Substitutions in a minibinder against glutamate 5-kinase

Target, glutamate 5-kinase: MKQEITQEIKQAFDGDLKDVVKDFTGRRVILSDDDWAVNDTQVLSTINYSGRGVFTGFHAYEIDNKTIMQQDTKLICLQSELTDTPQMNDSINQMKVMNISQDPAGICYFIQLRGTNGD

Starting binder, 76 residues: PSKAELMQQLRELLRSFPEELRAIQADIRSRGLKVPETPGEHKEIERRHPDIARAAQISHQRFQRRLNELVRELPQ

Predicted starting complex, target first:
Amino acid sequence: MKQEITQEIKQAFDGDLKDVVKDFTGRRVILSDDDWAVNDTQVLSTINYSGRGVFTGFHAYEIDNKTIMQQDTKLICLQSELTDTPQMNDSINQMKVMNISQDPAGICYFIQLRGTNGD
Amino acid sequence: PSKAELMQQLRELLRSFPEELRAIQADIRSRGLKVPETPGEHKEIERRHPDIARAAQISHQRFQRRLNELVRELPQ
């Protein structure tokens, strides 16, 4: 059942949603770890991943009074098309990942992003 | 509802969502604006045309809610 829903959404991304679906890249910086408590962190490596999804394109906020800031953007993407799993504090298209949620079957991610420009 | 009815509802959701988004983009263009592509452009639309920003947010929230409801009723 999950696979059937995934295929329907993927077909929509290729068809009816094509004009509103955008490719994106995600980036996670892995710091030196180490021994913690270290002020002087070093970039150990960078993980890059890709996917495609639908951005609100506008600041996103929940209609009910939530803590989501008015500068935020929402992204809806298929989990099956991601080349790595998004995590908190990743950068997607130069916006910071502030929240990640998903539907009950794990088909899509709903990702809240915050721009840093002028923030 | 049957599996077939739920899949039909999913297809309708996937058809109606892009129609809503395209209508928002058409509204933006009808006002002489460019459909925004960067965070700064989006923020400017929010400040100057909050009705457009709200419509887009409502459309995304409706899609998320309807997808969650539909998936919750399907066999896992």

In the starting model, binder helix 1 lay along the target's N-terminal helix, from Glu4 to Ala12, and the loop following it. Helix 3 crossed a strand surface formed by target Val54, Thr56, Ile76 and Phe110 and reached the loop around Pro104, while helix 2 sat beside target Phe58. All structures were computed, and effects on binding were estimated from those models rather than measured. Each design was compared with the parent sequence, the best-ranked one up to that point.

1. V71I ranked lower. Val71, on binder helix 3, had rested against target Pro104 and Ala105, whereas isoleucine met Asp103 and Ile107. The extra methyl group may have changed how the helix sat against this loop.

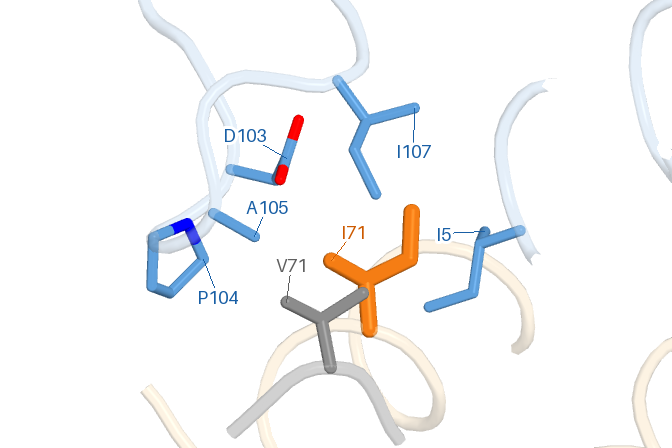
V71I, with the old side chain gray, the new one orange, and target Ile5, Asp103, Pro104, Ala105 and Ile107 blue. Dashes in these pictures mark polar contacts in a single prediction; some don't hold up in repeat predictions, and the text doesn't count them.

2. With F63I, predicted affinity decreased sharply. Phe63 of binder helix 3 had covered target Ile76, and the variant could not be placed reliably. A shorter, branched side chain probably could not replace the ring on this hydrophobic surface.

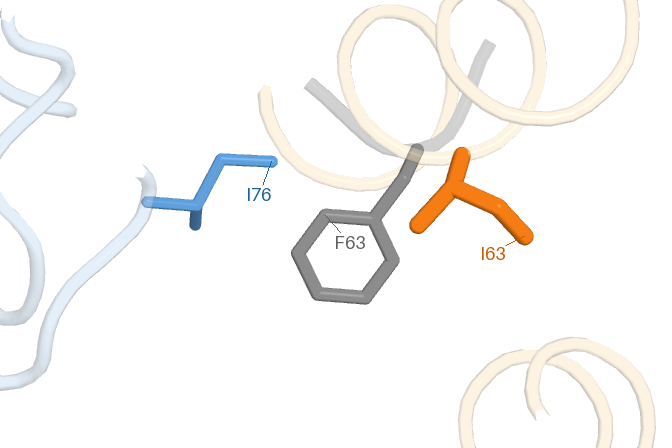
F63I beside target Ile76.

3. L10R ranked far lower. Leu10 of binder helix 1 had packed against target Ile5 and Glu8, and no dependable binding mode remained. Although arginine can pair with glutamate, burying its charge beside Ile5 was probably too costly.

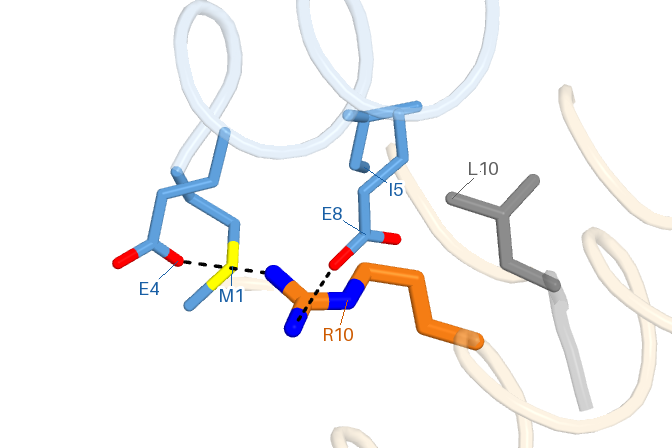
L10R with target Met1, Glu4, Ile5 and Glu8.

4. A53L left the ranking about unchanged and was not kept. Ala53, on binder helix 3, had no consistent partner, and leucine only grazed target Gly57. Contacts gained elsewhere, including a salt bridge from binder Glu37 to target Lys22, brought no net benefit.

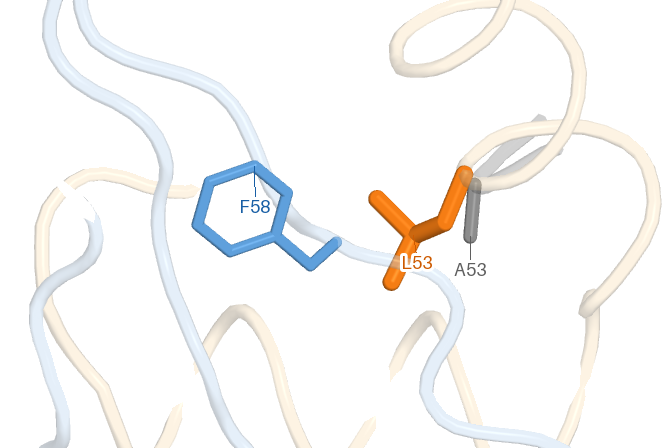
A53L near target Phe58.

5. Q57R/N68D was predicted to bind much more weakly. On binder helix 3, Gln57 had touched target His59, and Asn68 had met target Asp103 and Pro104. The variant's placement was uncertain. Repulsion between the new aspartate and Asp103 is plausible, but either substitution could have been responsible.

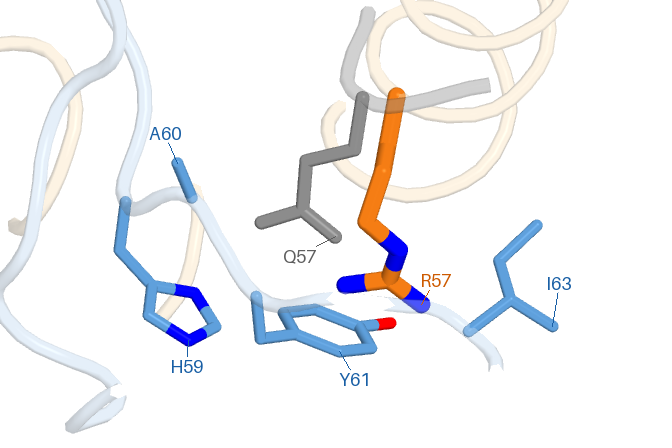
Q57R, laid onto the earlier design's pose, with target His59, Ala60, Tyr61 and Ile63.

6. L14M/N68Q ranked far lower. Leu14 of binder helix 1 had fitted against target Glu8, Ile9 and Ala12, and the variant yielded no convincing complex. Both substitutions preserve the chemical class but lengthen the side chain, suggesting that shape mattered at one site or both.

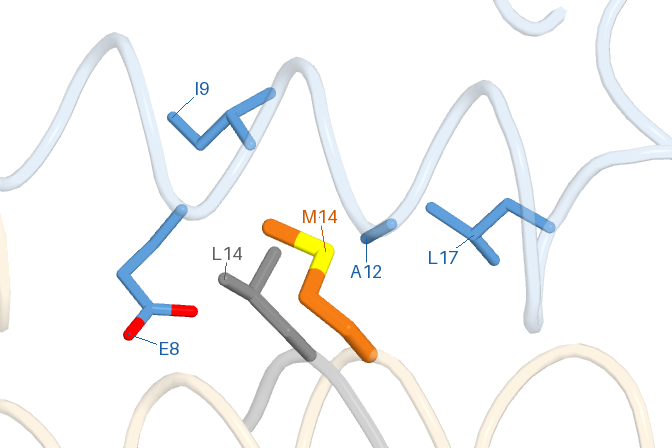
L14M among target Glu8, Ile9, Ala12 and Leu17.

7. For I52V/R72F, both in binder helix 3, predicted affinity decreased greatly. Ile52 had made no persistent target contact, while Arg72 had leaned on target Pro104. With no trustworthy model of the variant, a disturbance at Pro104 could not be separated from altered packing within the binder.

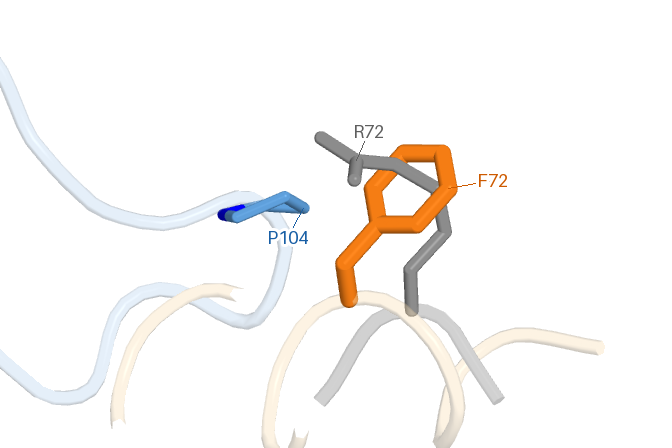
R72F beside target Pro104.

8. I45F ranked lower. Neither side chain at this position in binder helix 2 engaged the target consistently, and binder Glu46 even gained a hydrogen bond to target Gln70. The contacts did not explain the decrease.

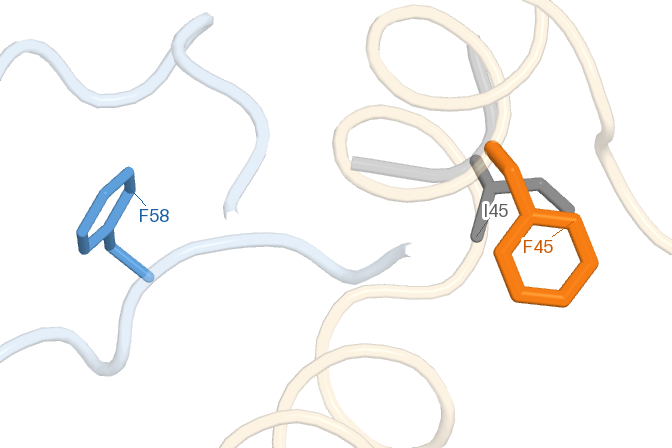
I45F near target Phe58.

9. N68H was predicted to bind far more weakly. Binder Asn68 had sat against target Asp103 and Pro104, and histidine alone was enough to leave the complex unresolved. Together with the aspartate and glutamine designs, this suggested a preference for a small, neutral side chain, though those two carried second substitutions.

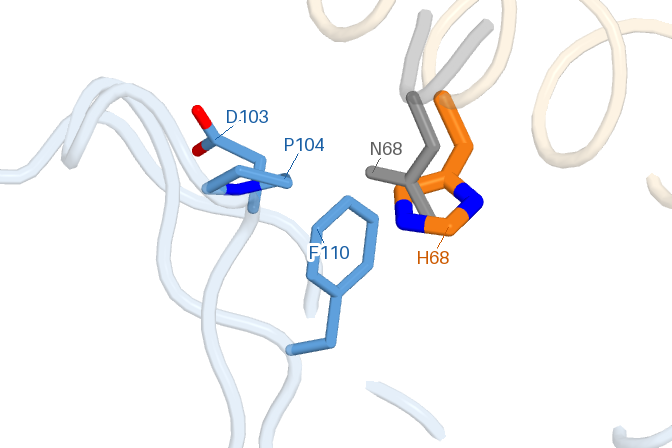
N68H with target Asp103, Pro104 and Phe110.

10. Q64M decreased predicted affinity. Gln64 of binder helix 3 had hydrogen-bonded to target Lys74 and touched Phe110. Methionine, lacking the amide, lay against target Thr56, Lys74 and Ile76. The binder shifted, and its Val71 left target Pro104 and Ala105. The new packing apparently did not repay those losses.

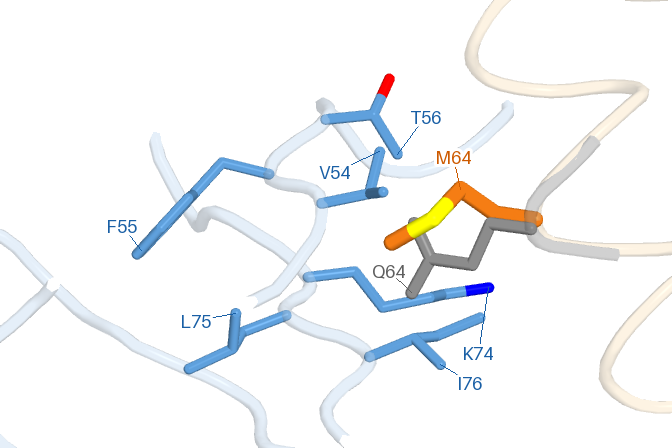
Q64M, with the old binder laid onto the new pose, beside target Thr56, Lys74 and Ile76.

11. L10F/I45K ranked lower. Binder Phe10 kept target Ile5 but not Glu8, while binder Met7 and Leu14 lost target Glu8 and Ala12, respectively. The ring may have wedged the helices apart. Binder Lys45 had no regular target partner, but an indirect effect could not be excluded.

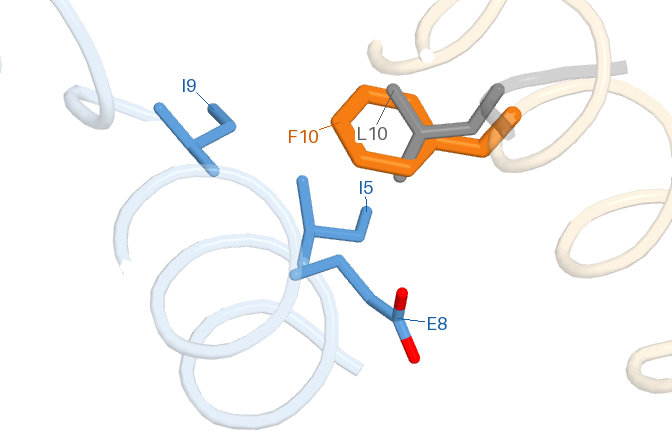
L10F against target Ile5, Glu8 and Ile9.

12. R22N was predicted to bind more weakly. Arg22 had reached from binder helix 1 to hydrogen-bond with the backbone of target Asp16. Asparagine was probably too short to do so, although the variant's geometry was too uncertain to confirm this.

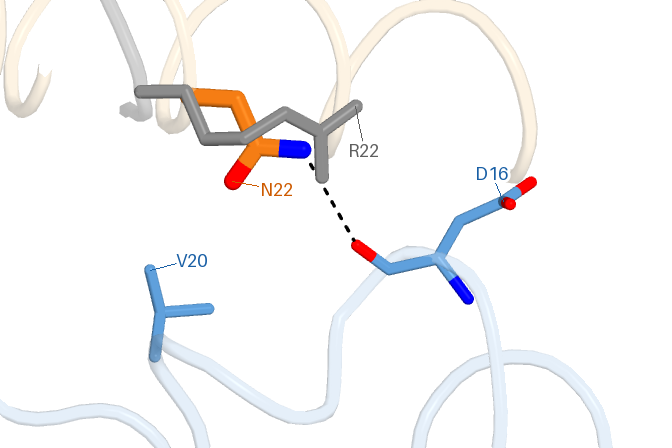
R22N with target Asp16 and Val20.

13. K43S ranked higher and became the parent sequence. Lys43, on binder helix 2, had only brushed target Gln71 and Gly118, and serine made no lasting contact. However, binder Glu46 now packed against target Phe58 and hydrogen-bonded to the backbone of His59. Removing the long lysine may have let this helix settle more favorably.

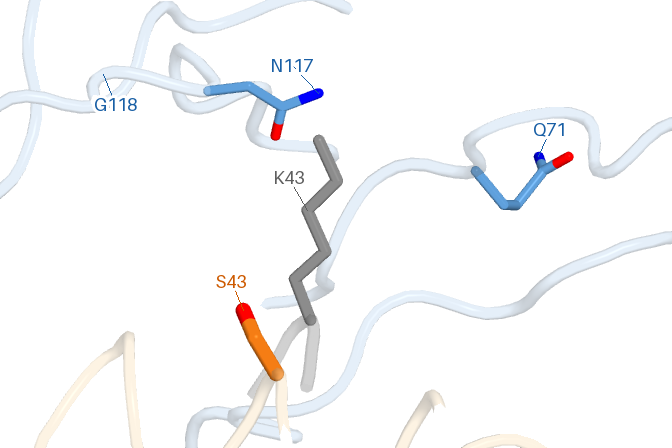
K43S near target Gln71, Asn117 and Gly118.

14. With P75M, predicted affinity increased, and the substitution was carried forward. Pro75, at the end of binder helix 3, had no stable partner, whereas methionine reached target Met1, Lys2, Ile5 and Ala105. A flexible hydrophobic chain bridging the target's N-terminus and this loop apparently outweighed losses nearby, including the salt bridge from binder Lys3 to target Glu4.

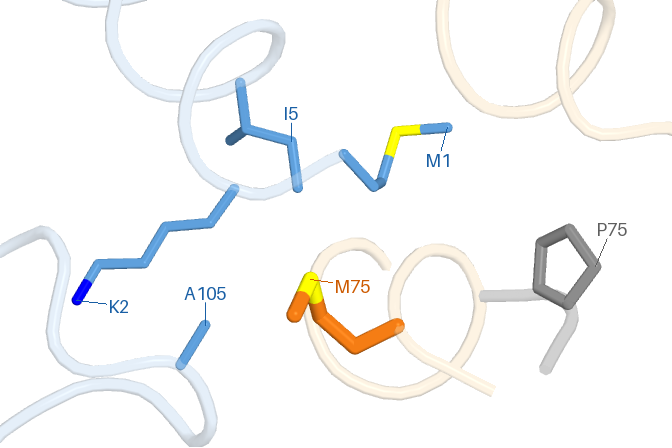
P75M, with the old binder laid onto the new pose, among target Met1, Lys2, Ile5 and Ala105.

15. H42L ranked level with the parent sequence and was not retained. Both side chains lay against target Phe58 from binder helix 2, suggesting that this contact depended on covering the ring more than on histidine's polar atoms.

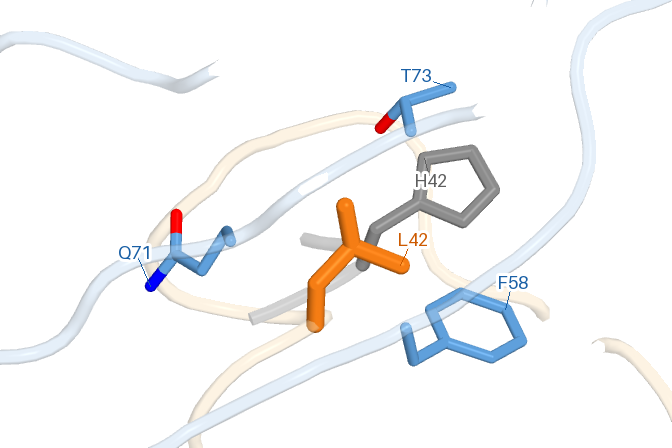
H42L with target Phe58, Gln71 and Thr73.

16. P39R/Q57W left predicted affinity essentially unchanged, so the parent sequence stayed. Pro39 of binder helix 2 had packed against target Met95, which arginine only skimmed. Binder Gln57, by now in marginal contact with target Gly57 to His59, gave way to a tryptophan resting on target Thr56 and Lys74. A loss and a gain may have cancelled, but neither was tested alone.

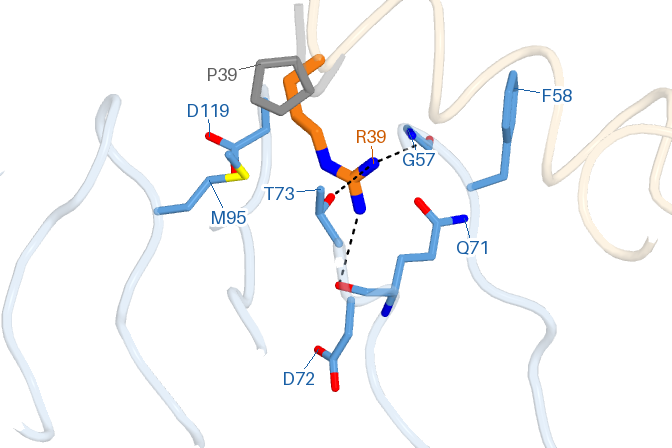
P39R with target Phe58, Met95, Asp119 and neighboring residues.

17. P18G/V71I was predicted to bind more tightly and was kept. In binder helix 1, glycine retained little of the proline's contact with target Asp16 and Leu17, while binder Arg15 gained contact with Asp16. Binder Ile71 held target Asp103, Pro104 and Ala105 and added Ile5. Since V71I alone had ranked lower in design 1, either its effect depended on the surrounding sequence, now including Gly18, Ser43 and Met75, or P18G supplied the gain.

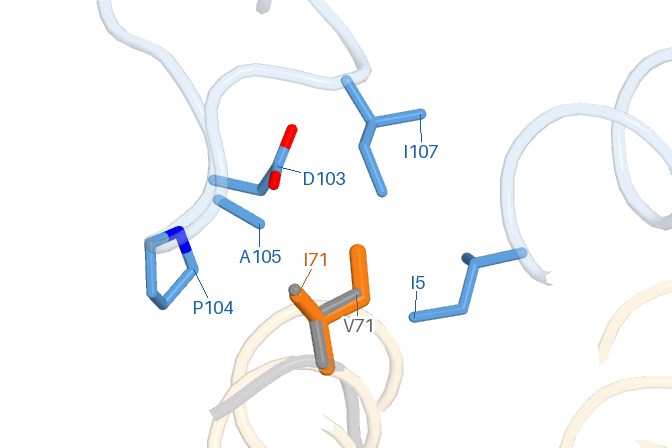
V71I with target Ile5, Asp103, Pro104, Ala105 and Ile107.

The best design carried P18G/K43S/V71I/P75M, ranked far higher than the start, and had a confidently predicted interface.

Final sequence: PSKAELMQQLRELLRSFGEELRAIQADIRSRGLKVPETPGEHSEIERRHPDIARAAQISHQRFQRRLNELIRELMQ

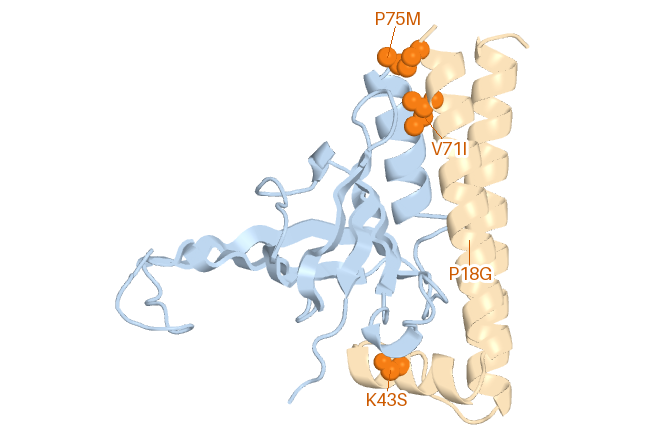
The final complex, with the target pale blue, the binder pale orange and the side chains that differ from the start as orange spheres.

Along the target's N-terminal helix, the predictions favor aliphatic binder residues, Leu10 and Leu14, with binder Arg11 paired to target Glu8. Farther along helix 1, they favor a long hydrogen-bond donor, Arg22, reaching the backbone of target Asp16. Over the strands they favor an aromatic binder Phe63 on target Ile76, and glutamine over methionine at binder position 64. Near target Pro104 they favor a small, neutral binder Asn68, followed by hydrophobic residues that link this loop to the target's N-terminus: Met75 and, in the final context, Ile71. Beside target Phe58, binder position 42 accepts histidine or leucine, and serine is preferred to lysine at 43.

The models argue most clearly against arginine at binder position 10, trading the ring at 63 for isoleucine, shortening Arg22 and enlarging Asn68. They also caution against adding bulk just to gain contacts, which brought no predicted benefit at positions 45 or 53.